# Fitting a nanobody to a YlxP-like protein

The target is a bacterial YlxP-like protein, possibly a single domain of it. The site spans one face of a helix and the strands beside it.

Target sequence: MVVGILTVKLGIPGARSLKEKRKVVRSVKDRVKAKFNASIAEVANHDLHQTATLGVSVVSADAPHADSQLQKILSLINETALVSHVSTELLNINER

Starting nanobody (VHH): EVQLVESGGGVVQPGGSLRLSCAASGFTIRNYVLYWYRQAAGIERELIASILLDGSASYVDSVKGRFTISRDNSENTMYLQMNSLRAEDTGLYYCAAIYWGRPYSPDWNPDYWGQGTLVTVSS

Computed backbone of the complex, before any changes:
Amino acid sequence: MVVGILTVKLGIPGARSLKEKRKVVRSVKDRVKAKFNASIAEVANHDLHQTATLGVSVVSADAPHADSQLQKILSLINETALVSHVSTELLNINER
Amino acid sequence: EVQLVESGGGVVQPGGSLRLSCAASGFTIRNYVLYWYRQAAGIERELIASILLDGSASYVDSVKGRFTISRDNSENTMYLQMNSLRAEDTGLYYCAAIYWGRPYSPDWNPDYWGQGTLVTVSS
């Protein structure tokens, strides 16, 4: 079992309030959930209105498929908001 | 030795165009997400454009429609085409790279930065 983890920092330089930021973040989360079987949440920078840090996870049988899913998710996020920083990790989880 | 080197900066009149290059050496850009930042005097360095491994790009609103980021993996180089330049585009332009397979770190720093190339838009 492989767990794919994507951490992405979004820049929202036009956001003038936390309300405007939260609208962008909600749009990103909704689009990802609509198209992918993935978990997504804001995980840092909740008090900043021009940046958001999102965490995404997927589960797959193999690492190439997990990596491909994360790349597609990132591409969708990039259509919606400015991606400033990315981090990925593929965890091979031992089972019994 | 690993480097990113920007070039193509200069002095240009408002409405003019410049093309910046960011050439990588010591590594290949193929598996990196690439960025352009700019820094005006007295202001924090700001991200203005990003380009993913598949070539998809995003921009801040202030440069959309005027600037185009691109990458050429065979030339190991990223570009920024800047059209319809304005006085507020004046600043030092940096390229940066983050490896796609890089694990999470709470300290968000690109793996590599360039030294910057100066763009001056003045009449």
């Amino acid at each position: 079992m492989v767990v794919g983890i994507l951490t992405v920092k979004l820049g929202i330089p036009g956001a003038r309030s936390l309300k405007e930021k939260r609208k962008v973040v909600r749009s990103v989360k909704d689009r990802v959930k609509a198209k992918f079987n993935a978990s997504i949440a804001e995980v840092a920078n909740h008090d900043l209105h021009q940046t958001a840090t999102l965490g995404v996870s997927v589960v797959s049988a193999d690492a190439p498929h997990a990596d491909s899913q994360l790349q597609k998710i990132l591409s969708l996020i990039n259509e919606t908001a400015l991606v400033s920083h990315v981090s990925t990790e593929l965890l091979n989880i031992n089972e019994r | 030795e690993v480097q990113l080197v920007e070039s193509g900066g200069g002095v240009v009149q408002p409405g003019g165009s410049l093309r910046l290059s960011c050439a990588a050496s010591g590594f290949t850009i193929r598996n990196y997400v690439l960025y352009w930042y700019r820094q005006a005097a007295g202001i924090e360095r700001e991200l203005i454009a990003s380009i993913l491994l598949d070539g998809s790009a995003s921009y801040v609103d202030s440069v959309k429609g005027r600037f185009t980021i691109s990458r050429d993996n065979s030339e190991n180089t990223m570009y920024l085409q800047m059209n319809s330049l304005r006085a507020e585009d004046t600043g030092l332009y940096y390229c940066a790279a983050i490896y796609w397979g890089r694990p999470y770190s709470p300290d968000w720093n690109p793996d590599y930065w360039g030294q910057g190339t100066l763009v001056t838009v003045s009449s």

All structures and outcomes here are computed predictions, and none has been measured. Numbering is sequential along each chain, not by an antibody scheme. Mutations always belong to the binder, whose antigen-binding loops are CDR1, CDR2 and CDR3.

## CDR3 and the target's strands

Problem 1. What do p.Asp54Ile in CDR2 and p.Trp108Gly in CDR3 do to the starting design?

Solution. Predicted affinity falls sharply. Asp54 originally hydrogen-bonds to target Ser75, while Trp108 lies against target Thr7, Lys9 and His85. Isoleucine cannot make that bond, and glycine has no side chain to pack. The variant cannot be placed reliably, and either loss may be responsible.

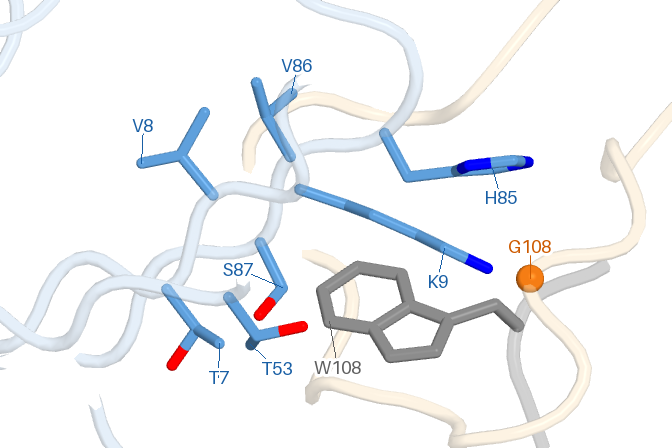
Mutation p.Trp108Gly near target Thr7, Lys9 and His85, with the old side chain gray, the new residue orange and the target's residues blue. Here and below, any dashes link polar atoms that lie close in one sampled model; the text follows the consensus of the predictions, so the two can differ.

Problem 2. How does p.Trp108Ser fare alone?

Solution. It ranks lower than the start. No dependable complex emerges, but a small polar serine probably cannot cover the strand surface beneath tryptophan's broad indole ring.

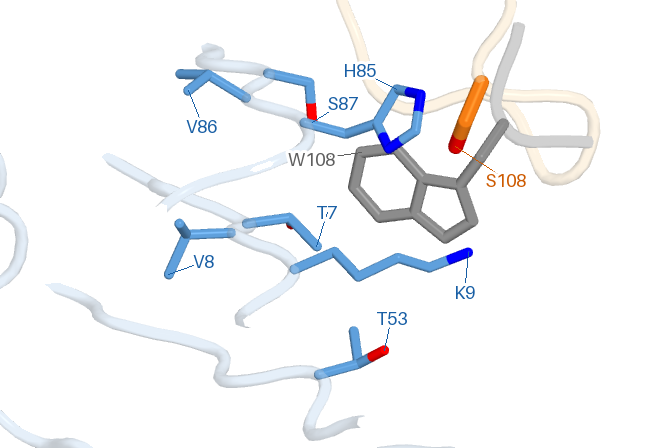
Mutation p.Trp108Ser beside target Thr7, Lys9 and His85.

Problem 3. What about an aromatic replacement, p.Trp108Phe, with p.Thr28Ser in CDR1?

Solution. Predicted affinity decreases, so the start remains the best design so far. The variant's placement is uncertain. Thr28 has no lasting target contact to lose, which makes the smaller ring at 108 the likelier cause.

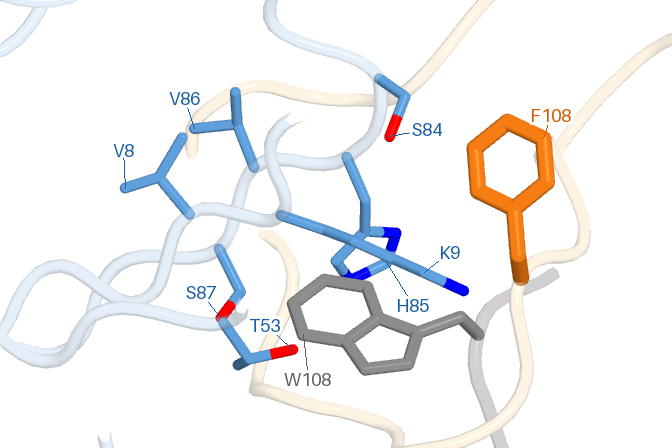
Mutation p.Trp108Phe near target Lys9, Thr53 and His85.

## The helix face and the neighboring backbone

Problem 4. What follows from shortening a CDR2 side chain with p.Leu52Ala?

Solution. The variant ranks higher and becomes the best design so far. Leu52 rests on target Leu74, Ser75 and Asn78, whereas alanine reaches only Leu74. Binder Ser56 now meets target Ser75, and binder Ser58 moves its hydrogen bond from target Asn78 to the Val83 backbone. The smaller residue may let CDR2 settle differently.

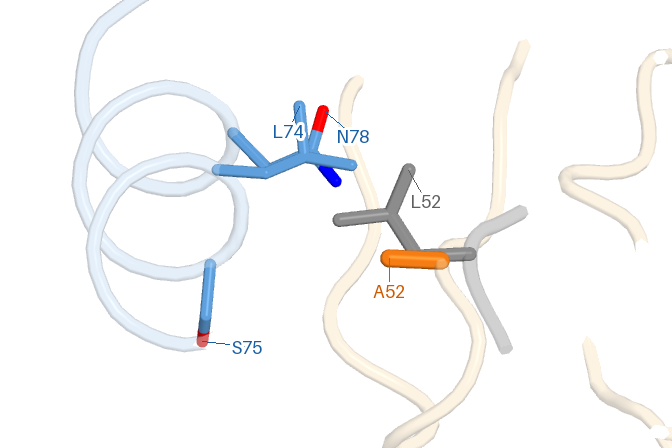
Mutation p.Leu52Ala facing target Leu74, Ser75 and Asn78.

Problem 5. Does removing a CDR3 charge with p.Arg102Thr matter?

Solution. The ranking is about level, and arginine stays. Both residues form a backbone-to-backbone hydrogen bond with target Thr88, which plausibly explains the tolerance. Binder Ile98 loses its packing against target His85 at no evident cost.

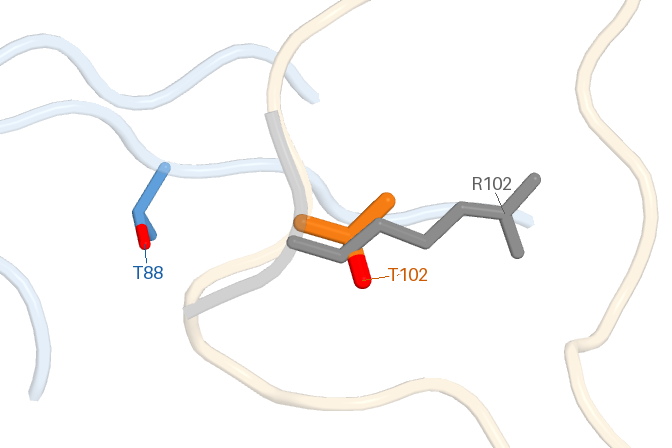
Mutation p.Arg102Thr next to target Thr88.

Problem 6. What happens when p.Ala52Leu restores the leucine and p.Asn109Gly alters CDR3?

Solution. Predicted affinity rises, and both mutations carry forward. Leu52 regains target Ser75 and Asn78, although binder Ser50 and Ser56 give up contacts. Gly109 grazes target His85, where asparagine had no stable partner. Binder Arg102 gains a hydrogen bond to the backbone of target Val86, and binder Trp108 adds packing against that valine.

This design differs from the start only by Gly109, so glycine accounts for its advantage over the start. Its backbone freedom may help CDR3 lie against the strands.

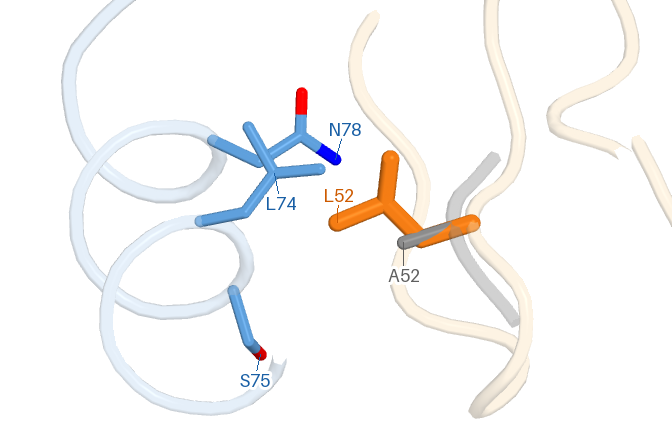
Mutation p.Ala52Leu facing target Leu74, Ser75 and Asn78.

## Where helix meets strand

Problem 7. How does CDR3 respond to p.Trp100Phe with p.Arg102Thr?

Solution. The pair is far inferior by the score and is dropped. Trp100 normally nestles among target Leu6, Asp67, Leu70, Gln71, Leu74, Val86 and Thr88, hydrogen-bonding to Asp67. Phenylalanine is smaller and lacks the donor NH, while threonine may forfeit Arg102's bond to target Val86. Without a trustworthy model of the complex, both explanations remain tentative.

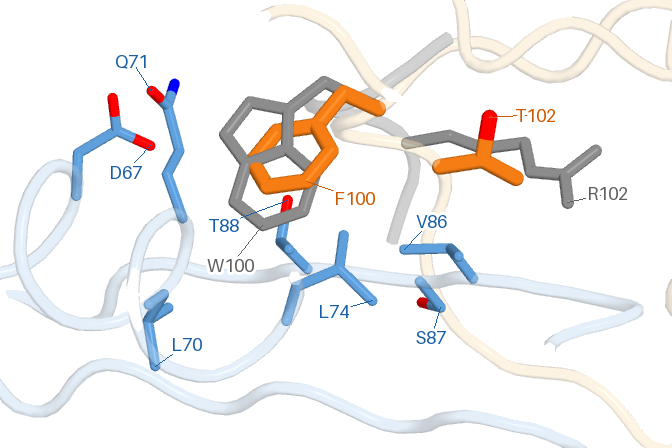
Mutations p.Trp100Phe and p.Arg102Thr near target Asp67, Leu74, Val86 and Thr88.

Problem 8. What if two aromatic residues turn polar, through p.Tyr35Lys in CDR1 and p.Trp100Gln?

Solution. Predicted affinity decreases greatly, and neither is kept. Tyr35 had leaned on target Ser84 and hydrogen-bonded to its backbone, while Trp100 had filled the space between helix and strand. The new contacts are unresolved, but flexible polar chains probably replace this ring packing poorly.

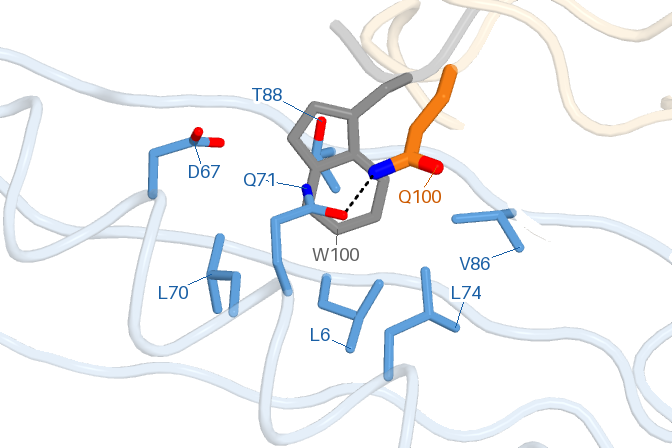
Mutation p.Trp100Gln among target Leu6, Asp67, Leu70 and Leu74.

## The strand surface and the CDR1 and CDR2 flank

Problem 9. What comes of shifting the glycine along CDR3, with p.Trp108Gly and p.Gly109Asn?

Solution. This variant ranks far lower and is set aside. Trp108 covers target Thr7, Val8, Lys9, Thr53, His85, Val86 and Ser87, but Gly108 offers only a backbone hydrogen bond to His85. Asn109 finds no steady partner, and binder Arg102 loses its bond to target Val86. Removing the ring and undoing Gly109 probably both contribute.

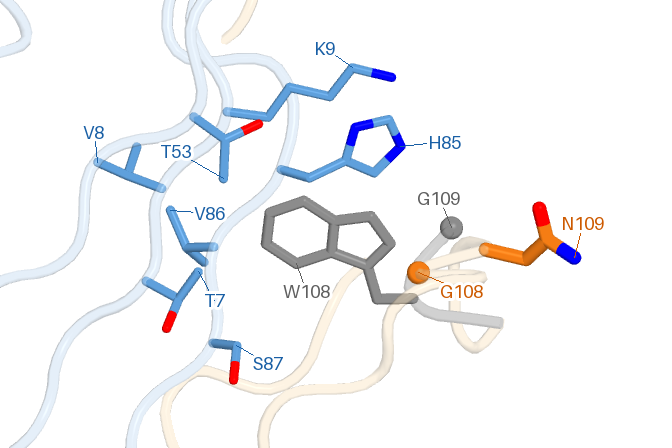
Mutations p.Trp108Gly and p.Gly109Asn by target Thr7, Lys9, His85 and Val86.

Problem 10. Where do p.Tyr35Phe in CDR1 and p.Ser56Arg in CDR2 take the design?

Solution. Predicted affinity increases, giving a new best design so far. Phe35 still rests on target Ser84, though without tyrosine's hydrogen bond. Position 56 trades hydrogen bonds to target Asn78 for a salt bridge with target Glu79. Arginine's reach and positive charge plausibly suit this acidic spot on the helix, but neither mutation is tested alone.

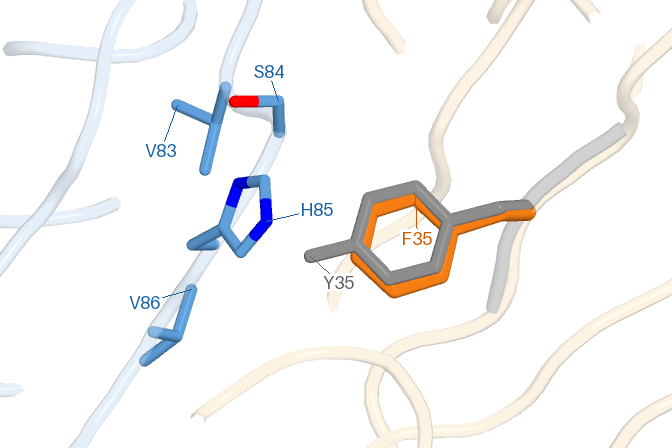
Mutation p.Tyr35Phe beside target Val83, Ser84, His85 and Val86.

Problem 11. What is the effect of p.Ser50Trp in CDR2 together with p.Trp108Met?

Solution. There is a steep fall in predicted affinity, and both are discarded. Ser50 sits just within reach of target Asn78, Leu82 and Val83, so tryptophan may crowd them. Methionine lacks Trp108's flat face for covering the strands. The variant has no reliable placement to check either idea against.

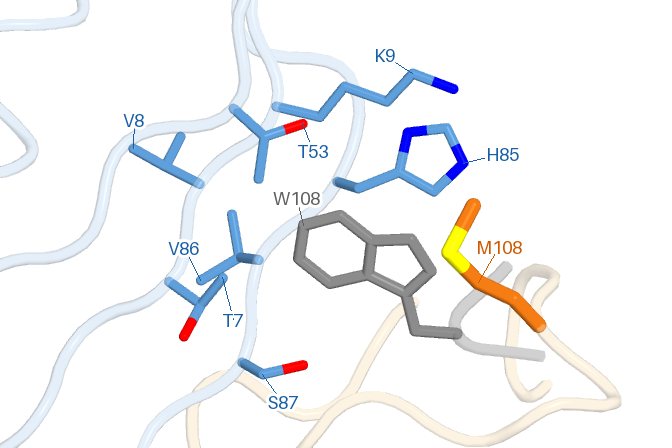
Mutation p.Trp108Met, overlaid on the earlier design's pose, near target Thr7, Lys9 and His85.

## Along the CDR3 loop

Problem 12. How do p.Tyr104Pro and p.Trp108Phe compare with the best design so far?

Solution. Together they rank lower and are not retained. Tyr104 touches target Thr7, whereas proline meets target Ser87. Phe108 packs against target His85 and bonds to it through its own backbone, but gives up the rest of tryptophan's footprint. Binder Trp100 also loses target Val86, so thinner strand coverage is a likely cause.

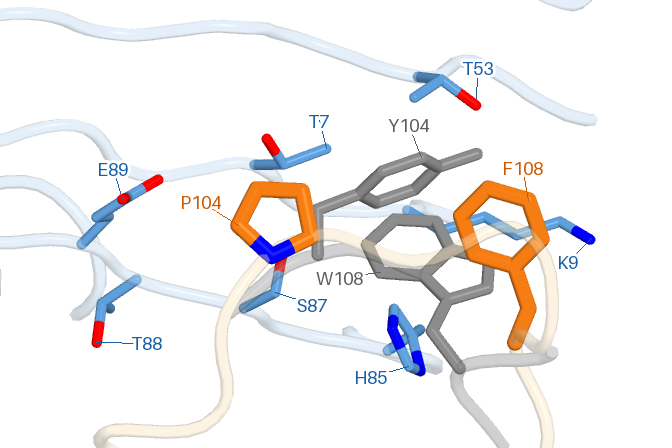
Mutations p.Trp108Phe and p.Tyr104Pro near target Thr7, His85 and Ser87.

Problem 13. Does opening up a proline position with p.Pro103Ser make a difference?

Solution. Predicted affinity is essentially unchanged, and proline remains. Either residue only brushes target Ser87, Thr88 and Glu89, suggesting that little depends on this side chain.

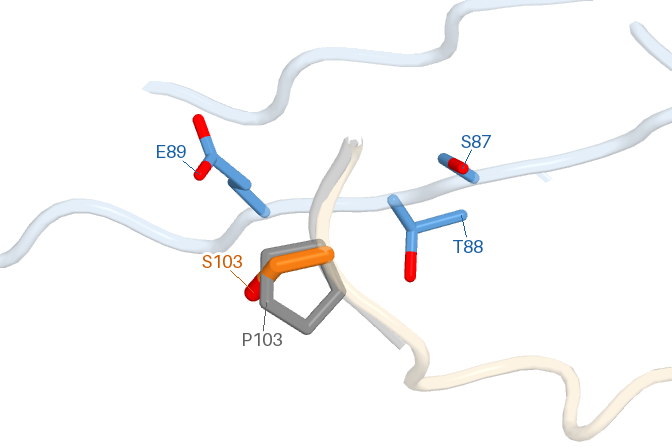
Mutation p.Pro103Ser alongside target Ser87, Thr88 and Glu89.

Problem 14. What do two branched residues bring, in p.Ser105Thr and p.Trp108Leu?

Solution. By the score the result is far inferior, so neither carries forward. Position 105 makes no persistent target contact in either form. Leu108 has only a backbone hydrogen bond to target His85 in place of tryptophan's broad packing, which suggests that hydrophobicity alone is not enough.

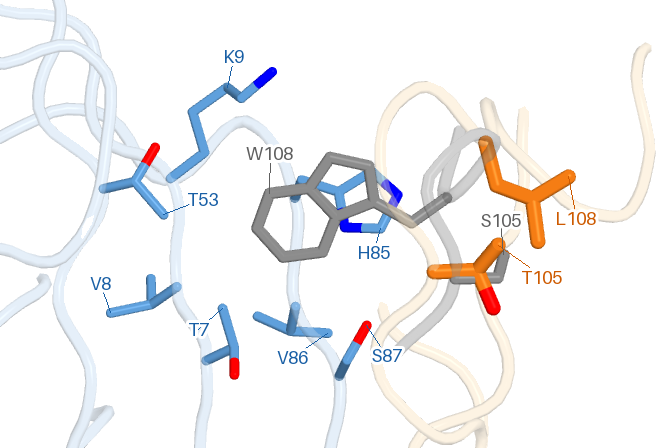
Mutations p.Trp108Leu and p.Ser105Thr with target Thr7, Lys9, His85 and Ser87.

Problem 15. How does the loop fare with different aromatics, p.Trp100Phe and p.Trp108Tyr?

Solution. It ranks much lower, and the tryptophans stay. Phe100 keeps much of the packing and its backbone bond to target Thr88, but loses target Leu6 and Asp67, including the Asp67 hydrogen bond. Tyr108 merely skims target His85. Single rings appear to fill these sites less well, though each mutation's share is unknown.

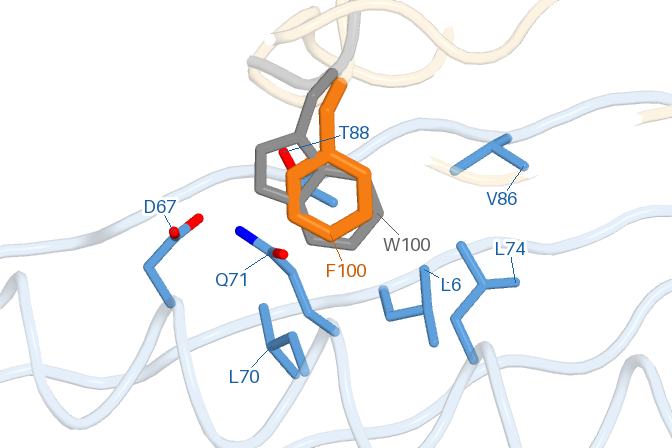
Mutation p.Trp100Phe among target Leu6, Asp67, Leu70 and Thr88.

Problem 16. What does an added methyl group do in p.Gly101Ala?

Solution. The ranking hardly moves, so glycine is retained. Both residues make only glancing contact with target Thr88, and the methyl seems neither to clash nor to add useful packing.

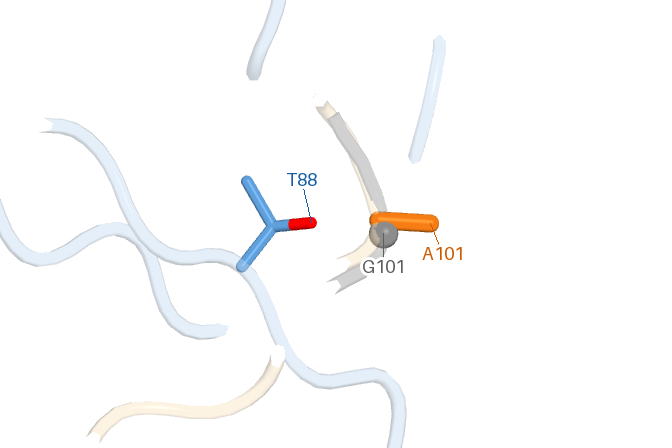
Mutation p.Gly101Ala next to target Thr88.

Problem 17. What results from pairing p.Ser50His in CDR2 with p.Trp108Ser?

Solution. Predicted affinity falls a long way, and the pair is rejected. No convincing complex is modelled. Serine presumably sacrifices Trp108's strand coverage, as inferred in trial 2, while histidine may be too bulky beside target Asn78, Leu82 and Val83.

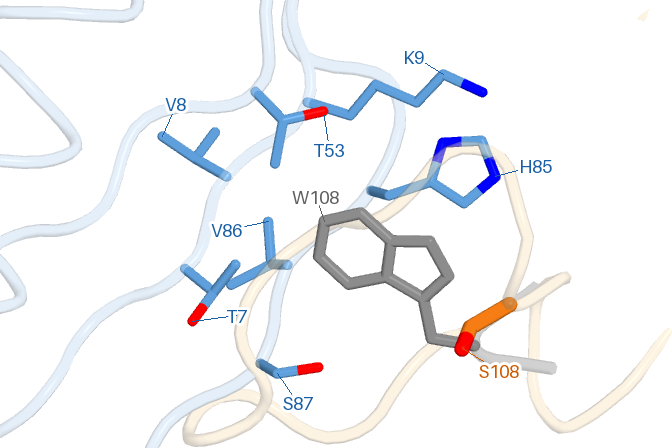
Mutation p.Trp108Ser, overlaid on the earlier design's pose, by target Thr7, Lys9 and His85.

## The interface as a whole

The best design overall comes from trial 10. It carries p.Tyr35Phe, p.Ser56Arg and p.Asn109Gly, ranks far higher than the start and has a confidently predicted interface.

Final sequence: EVQLVESGGGVVQPGGSLRLSCAASGFTIRNYVLFWYRQAAGIERELIASILLDGRASYVDSVKGRFTISRDNSENTMYLQMNSLRAEDTGLYYCAAIYWGRPYSPDWGPDYWGQGTLVTVSS

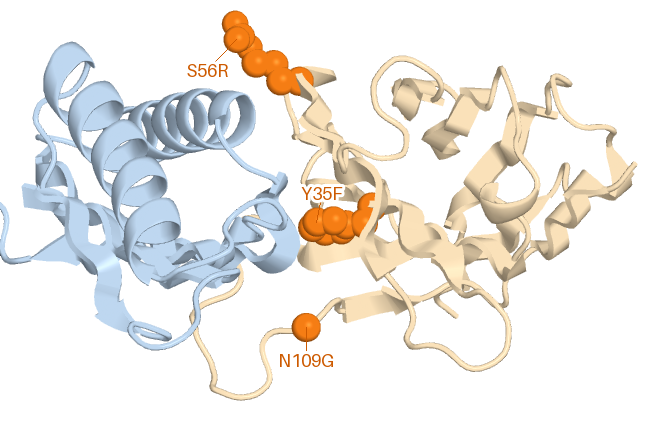
The final complex, with the target pale blue, the binder pale orange and the side chains that differ from the start as orange spheres.

The predictions favor two CDR3 tryptophans as anchors. Trp100 fits between helix and strand and hydrogen-bonds to target Asp67, while Trp108 spreads across the strands, with a flexible glycine beside it at 109. Binder position 102 supplies a backbone bond to target Thr88, and Tyr104 covers target Thr7. The substitutions tried singly at binder positions 101 to 103 make little difference.

On the flank, the favored binder puts an aromatic ring at 35 against target Ser84 and a long, positive side chain at 56 near target Glu79. It retains hydrophobic Leu47 and Leu52 for packing, and polar Asp54 and Ser58 for hydrogen bonds to the target helix.

Bulky residues at binder position 50 look risky, although they are tried only alongside changes at 108. Above all, the predictions argue against replacing either anchor: every variant lacking Trp100 or Trp108 ranks lower, even when another aromatic ring takes its place.